Reshaping a minibinder against a bacterial PDZ domain protein

The target is a PDZ domain-containing protein from Alphaproteobacteria.

Target sequence: MAAVGGGILLLHTGPPKTPPAPPRDRLGILSAPPEASARAGGVLISKVRRGGPASSAGLMTGDVVVEFAGERTQRREDLLRVIAATPPGSFVPISYRRRDETLLTVMRLP

Starting binder: QAYTLKTAAKLVTLRALAITLSTTGDPKKIEKKAEKKFKNAVKIMSKQSGESEKEIEKLFKEARKLFKKIIKRLAQ

In silico complex, binder last:
């Protein structure tokens, strides 16, 4: 299923012919379900892949990403949209909350 | 759209400034927290880019001057 640049031309419930594998998570994180992220006020990280870009940037489980590349991220979709618009190799500034403190880091996007 | 090290440093600086200006309390503690944010960003950017911390520090030189002026005015 290609959401960018083209809609789904097939039946809405049918499997796509050869869907691209979902990105493995270009950042190396899993986000919490929408309700938990909404309560946290941003994208709540539920898991950080060892050795991935988020881990290298110092992000941890329980962190709440509130800005990515200067854009507010209240939902996972906000984050995914900004990632899709950001060229590989970019050094992306990130604001996140941890234990009621706002922290800043930079992540190199593959 | 492409975020170079220089652009990232500018954005980190702007966010650190916004946080500092919205913070009340002891000016020494506020300055210490701001310095910690810059040092952490330098360390991470150096590791991710392969550039030395000295080279990355140069990208924050004007930002650190600005923060010192702001903190001094808040203390006076």
């Amino acid at each position: 299923m290609a959401a960018v640049g083209g809609g789904i031309l097939l039946l809405h419930t049918g499997p796509p012919k050869t869907p691209p594998a979902p990105p493995r998570d270009r950042l190396g994180i899993l986000s919490a379900p929408p309700e938990a992220s909404a309560r946290a006020g941003g994208v709540l990280i539920s898991k950080v892949r060892r050795g991935g870009p988020a881990s290298s940037a110092g992000l941890m489980t329980g962190d709440v990403v509130v800005e990515f590349a200067g854009e507010r991220t209240q939902r996972r979709e906000d984050l995914l949209r900004v990632i899709a618009a950001t060229p590989p190799g970019s050094f992306v500034p990130i604001s996140y909350r941890r234990r009621d403190e706002t922290l800043l880091t930079v992540m190199r996007l593959p | 759209q492409a975020y170079t090290l220089k652009t990232a440093a500018k954005l980190v600086t702007l966010r650190a400034l916004a946080i500092t200006l919205s913070t009340t309390g002891d000016p020494k503690k506020i300055e210490k927290k701001a310095e910690k944010k810059f040092k952490n960003a330098v360390k991470i950017m150096s590791k991710q880019s392969g550039e030395s911390e000295k080279e990355i520090e140069k990208l924050f030189k004007e930002a650190r001057k600005l923060f010192k002026k702001i903190i001094k005015r808040l203390a006076q």

All structures and outcomes here are computed predictions, and none has been confirmed by experiment.

1. The starting binder is the first template, the design to beat. Ala16Met and Ile44Leu replace a helix 1 residue grazing target Leu104 and a helix 2 residue resting on target Ala57. By the model's reckoning, this variant is a far weaker binder than the template. It has no reliably placed complex, so contacts cannot show which replacement is responsible.

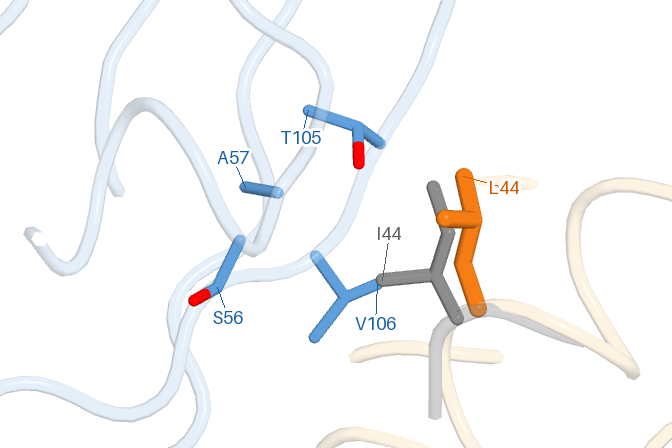
Ile44Leu near target Ala57 and Val106, with the old side chain gray, the new one orange and target residues blue. Only one of the repeated predictions is pictured each time, with dashes for its possible hydrogen bonds; a bond that most other predictions lack is treated as absent in the text.

2. Ala2Tyr alters an N-terminal loop residue brushing target Pro87 and Ser90, while Ile44Val shortens the side chain against target Ala57. The pair makes a stronger predicted hit and becomes the template. Tyr2 lies against target Pro87 and Gly89, whereas Val44 makes only glancing contacts. Aromatic rings sit well on proline and glycine, so tyrosine is a plausible source of the gain, though it is not tested alone.

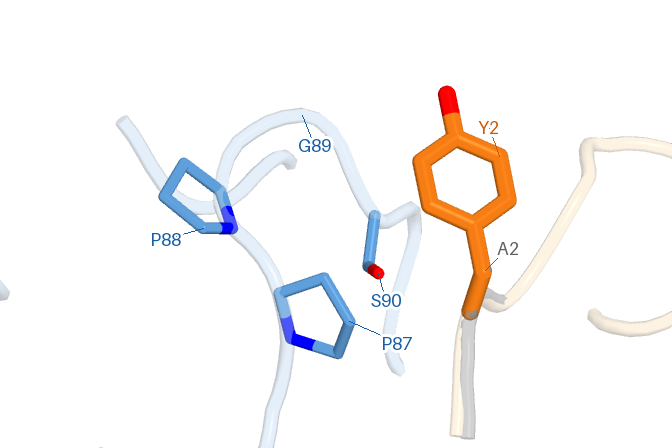
Ala2Tyr beside target Pro87 and Gly89.

3. Tyr2Arg removes that ring, Leu5Asp changes a helix 1 contact with target Phe91, and Gln48Leu replaces a helix 2 residue hydrogen-bonded to the backbone of target Val106 and Arg108. In the prediction, this looks like a large step backward. No dependable binding arrangement emerges. Leucine's side chain cannot hydrogen-bond, and aspartate is a poor partner for phenylalanine's nonpolar face, so several causes are possible.

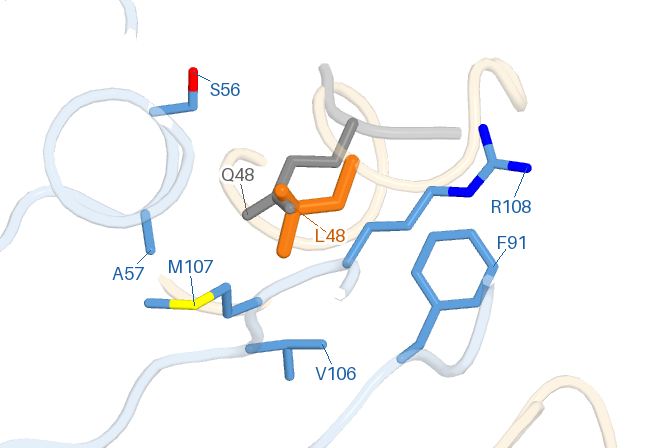
Gln48Leu overlaid on the template's pose, near target Val106 and Arg108.

4. Leu5Phe enlarges the residue on target Phe91, and Gln48Glu charges the one bonded to the target's Val106 and Arg108 backbone. The model expects binding to fall sharply. It cannot place the binder with confidence. Glutamate keeps glutamine's shape but cannot donate a hydrogen bond to a backbone carbonyl, and the added ring may crowd its neighbor.

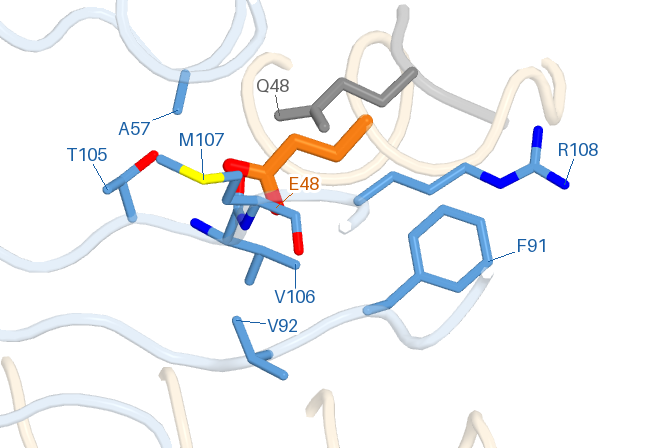
Gln48Glu overlaid on the template's pose, near target Val106, Met107 and Arg108.

5. Tyr3Ile replaces a loop residue that hydrogen-bonds to target Ala69's backbone and lies along target Thr86, Ser90 and Phe91. With it come Leu11Arg, in helix 1 against target Pro93, and Val44Lys, loosely beside target Ala57. The model rates this variant a much weaker binder. Its position on the target is unresolved, though putting long, charged side chains at largely nonpolar contacts could be costly.

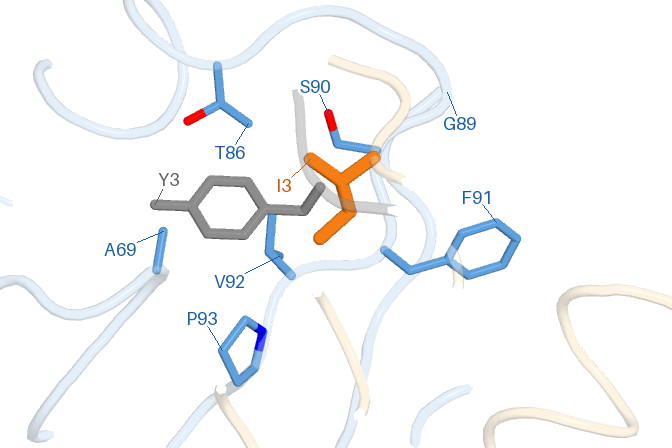
Tyr3Ile overlaid on the template's pose, near target Ala69, Ser90 and Phe91.

6. Leu11Phe enlarges the contact with target Pro93. Arg15Gln replaces a helix 1 residue that forms a salt bridge with target Glu67 and leans on target Leu104. The result is a weaker predicted hit. Phe11 still meets the proline and Gln15 hydrogen-bonds to the glutamate, but the charge pairing is gone. Binder Tyr2 also leaves its site and Tyr3 loses its bond to target Ala69, suggesting that the disturbance reaches the loop.

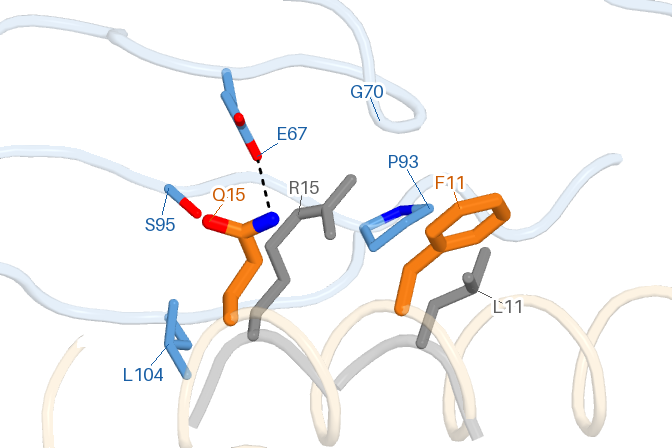
Arg15Gln and Leu11Phe near target Glu67, Pro93 and Leu104.

7. Tyr2Phe and Tyr3Phe remove the hydroxyls from the rings beside target Pro87 and Ala69, respectively. Gln48Lys replaces the amide bonded to the target's Val106 and Arg108 backbone. As modelled, this looks like a major setback. No trustworthy complex is found. Lysine cannot reproduce an amide's combination of donor and acceptor and may be repelled by target Arg108, but the hydroxyls could matter too.

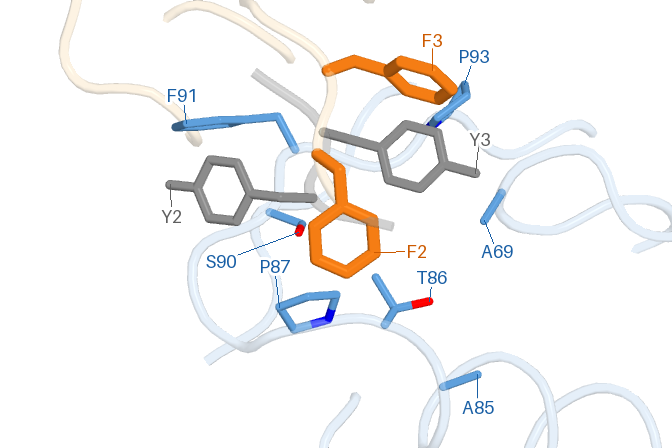
Tyr3Phe and Tyr2Phe overlaid on the template's pose, near target Ala69, Pro87 and Ser90.

8. Tyr3Trp enlarges the ring between target Ala69 and Phe91, and Gln48Leu removes the amide at target Val106 and Arg108. Binding is expected to drop steeply. Trp3 touches only target Ser90, while Leu48 settles against target Phe91, Val106 and Met107. The hydrogen bonds at both positions disappear, and nonpolar contact apparently does not compensate.

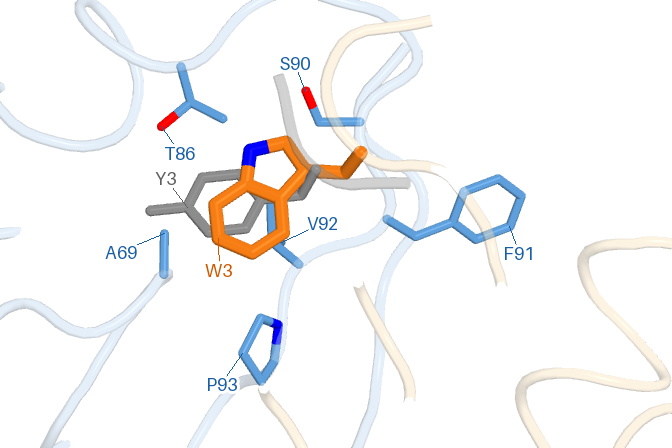
Tyr3Trp near target Ala69, Ser90 and Phe91.

9. Lys37Ile changes a helix 2 residue lying on target Leu104, and Ala63Ser changes a helix 3 residue away from the interface. By the model's reckoning, this variant is a stronger binder, and it becomes the template. Ile37 keeps the leucine contact, binder Val12 joins it, and binder Lys33 gains a salt bridge with target Glu101. Ser63 stays clear of the target, so a more nonpolar cluster around the leucine is the likelier explanation.

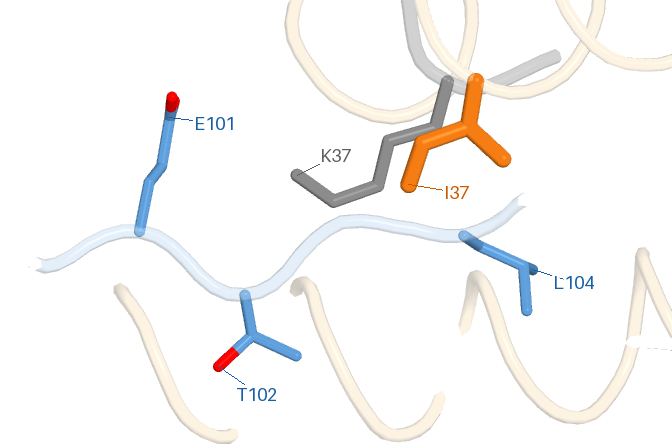
Lys37Ile near target Glu101, Thr102 and Leu104.

10. Gln1Met changes the terminal residue, which skims the target at Ala85, Thr86, Pro87 and Ser90. Arg15Asn shortens the salt-bridge partner of target Glu67. This is a weaker hit in the prediction. Met1 remains peripheral, and Asn15 touches target Leu104 but not the glutamate, probably for lack of reach. Binder Ile19, Val44 and Gln48 also shed contacts.

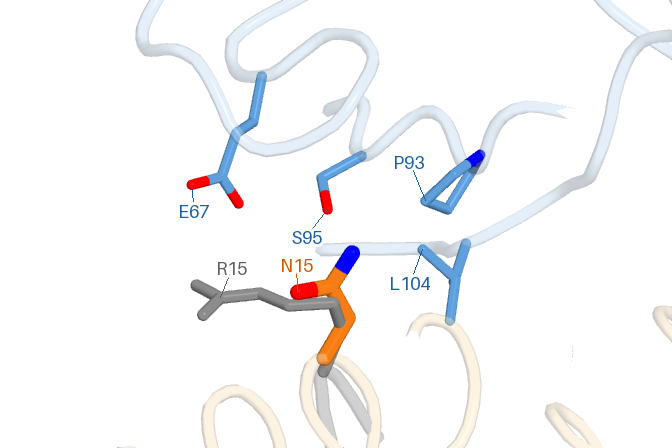
Arg15Asn near target Glu67 and Leu104.

11. Gln1Met, at the fringe near target Pro87, is now paired with Asp26Asn, in a loop off the interface. The modelled variant looks like a step backward. Neither position changes its contacts, although binder Ile19 loses target Leu104 and Gln48 loses target Ser56. Local chemistry does not explain this, and it cautions against blaming position 15 alone for the previous result.

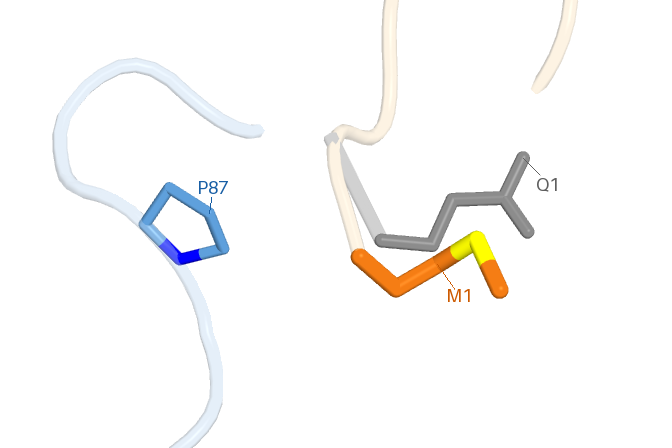
Gln1Met beside target Pro87.

12. Tyr3Trp replaces the ring bonded to target Ala69. In helix 1, Ala8Asp changes a small contact with target Phe91, and Ile19Val trims one with target Thr102 and Leu104. The model expects binding to fall. Trp3 disengages, Asp8 hydrogen-bonds to the backbone of target Phe91, and Val19 adds target Leu103. Binder Val12 and Arg15 shift from target Leu104 toward Pro93, suggesting a less favorable seating of the helix.

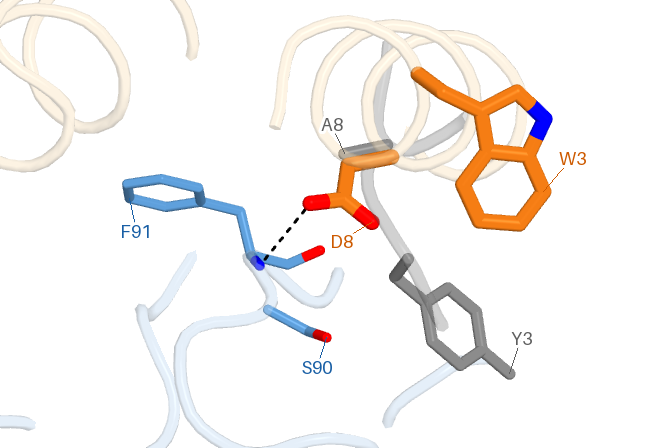
Tyr3Trp and Ala8Asp near target Ser90 and Phe91, with the old binder overlaid on the new pose.

13. Arg15Asn, at the salt bridge with target Glu67, comes with Lys47Glu, in helix 2 and just brushing target Ser56. The model judges this variant a weaker binder. Asn15 again keeps only target Leu104, and Glu47 makes no lasting contact. The repeated pattern suggests that asparagine is too short here, although it is never tested alone.

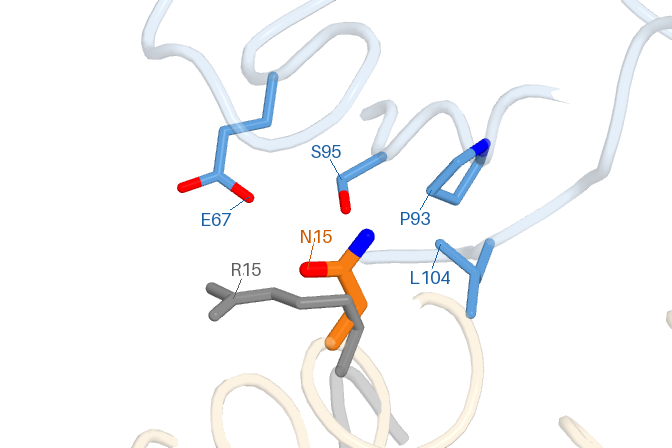
Arg15Asn near target Glu67, Pro93 and Leu104.

14. Tyr3Lys removes the ring that spans target Ala69 to Val92, and Arg15Met removes the charge facing target Glu67. The pair gives a comparable predicted hit, and the template stays. Lys3 leaves the surface, but binder Thr4 now hydrogen-bonds to target Phe91's backbone. Met15 spreads across target Glu67, Pro93, Ile94 and Ser95. These gains may offset the losses, so neither Tyr3 nor the salt bridge appears indispensable.

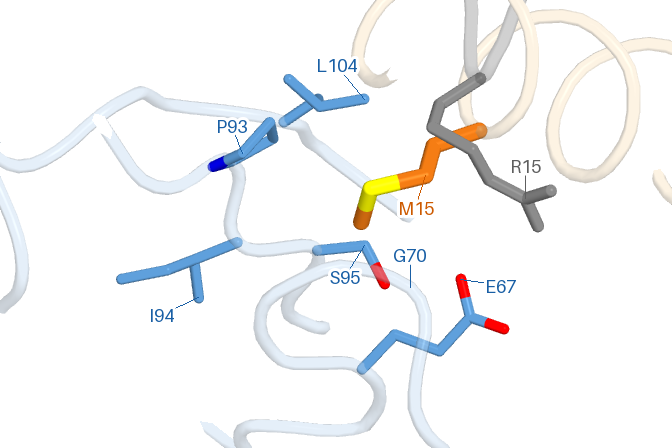
Arg15Met near target Glu67, Pro93, Ile94 and Ser95.

15. Leu5Phe enlarges the contact with target Phe91, while Val12Glu and Ile19Glu replace helix 1 residues touching target Leu104. Computationally, this looks like a severe setback. The model finds no convincing placement. Carboxylates would be hard to bury against leucine, though Leu5Phe may also contribute.

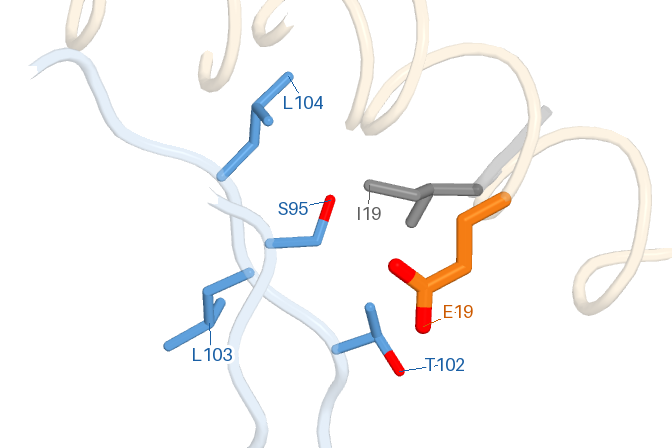
Ile19Glu overlaid on the template's pose, near target Thr102 and Leu104.

16. Tyr2Asp removes the ring on target Pro87 and Gly89, Ala8Leu adds bulk at target Phe91, and Lys33Arg alters the helix 2 partner of target Glu101. Binding is predicted to fall substantially. Leu8 gains target Val92, Pro93 and Val106, and Arg33 keeps the salt bridge while bonding to target Thr102's backbone. However, Asp2 detaches and binder Tyr3 loses target Ala69 and Thr86. Either the missing ring or the bulkier leucine may unseat the loop.

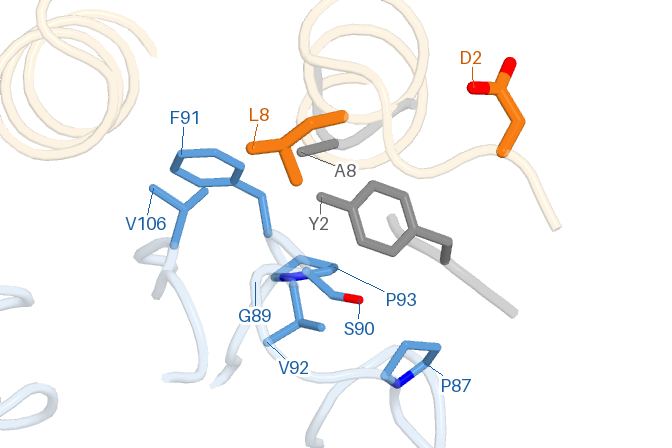
Ala8Leu and Tyr2Asp near target Pro87, Gly89, Phe91 and Pro93.

17. Thr13Val and Thr23Glu change helix 1 residues that do not engage the target. Asn40His replaces a helix 2 residue hydrogen-bonded to target Leu104's backbone. By the model's reckoning, this variant is a stronger binder, and it becomes the template. His40 hydrogen-bonds to target Thr105 and the backbone of target Ala57, and its ring rests on the threonine. Val13 remains uninvolved and Glu23 only grazes target Thr102, making histidine's bridge the likeliest, though unisolated, cause.

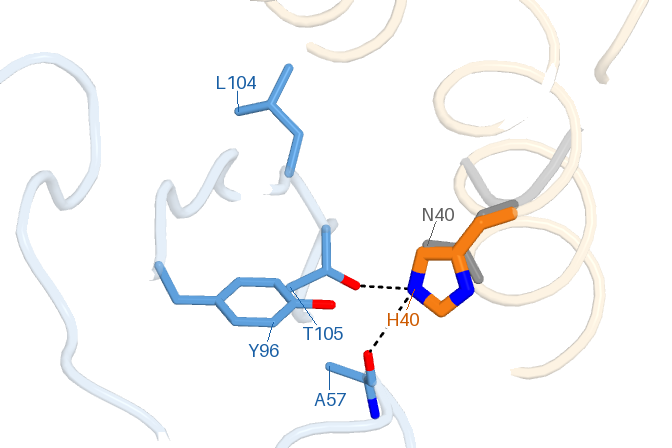
Asn40His near target Ala57, Leu104 and Thr105.

Variant 17 is the best design overall, with a confidently modelled interface and far better predicted binding than the start. It carries Ala2Tyr, Thr13Val, Thr23Glu, Lys37Ile, Asn40His, Ile44Val and Ala63Ser.

Final binder: QYYTLKTAAKLVVLRALAITLSETGDPKKIEKKAEKIFKHAVKVMSKQSGESEKEIEKLFKESRKLFKKIIKRLAQ

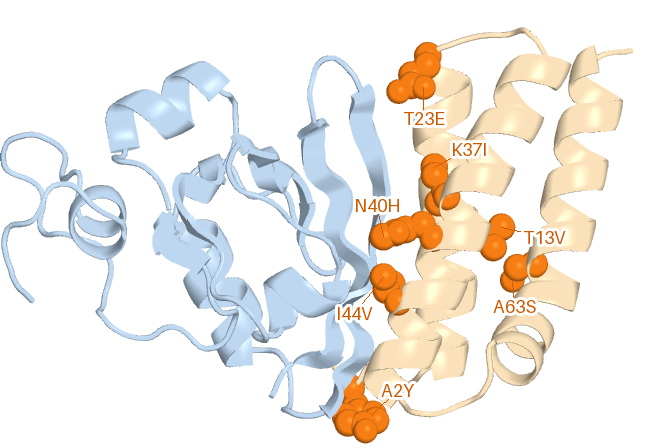
The final complex, with the target pale blue, the binder pale orange and side chains that differ from the start as orange spheres.

The predictions favor a binder that covers the target's exposed strands with nonpolar side chains of modest size: Leu5 and Ala8 on target Phe91, Leu11 on Pro93, Val12 and Ile37 on Leu104, Ile19 on Thr102, Val44 on Ala57 and Met45 on Val106. In the binder's loop, they favor Tyr2 over target Pro87 and Gly89, with Tyr3 alongside target Phe91 unless other contacts compensate.

Polar groups do best with specific partners. Binder Gln48 bonds to the backbone of target Val106 and Arg108, His40 bridges target Ala57 and Thr105, and Lys33 pairs with target Glu101. Binder position 15 seems to need a long side chain facing target Glu67, either arginine or perhaps methionine.

The predictions argue against charges within the nonpolar contacts, extra bulk at binder positions 5, 8 and 11, shorter polar residues at 15, and replacing Tyr2 or Gln48. Because the replacements come in combinations, these preferences are inferences from recurring patterns.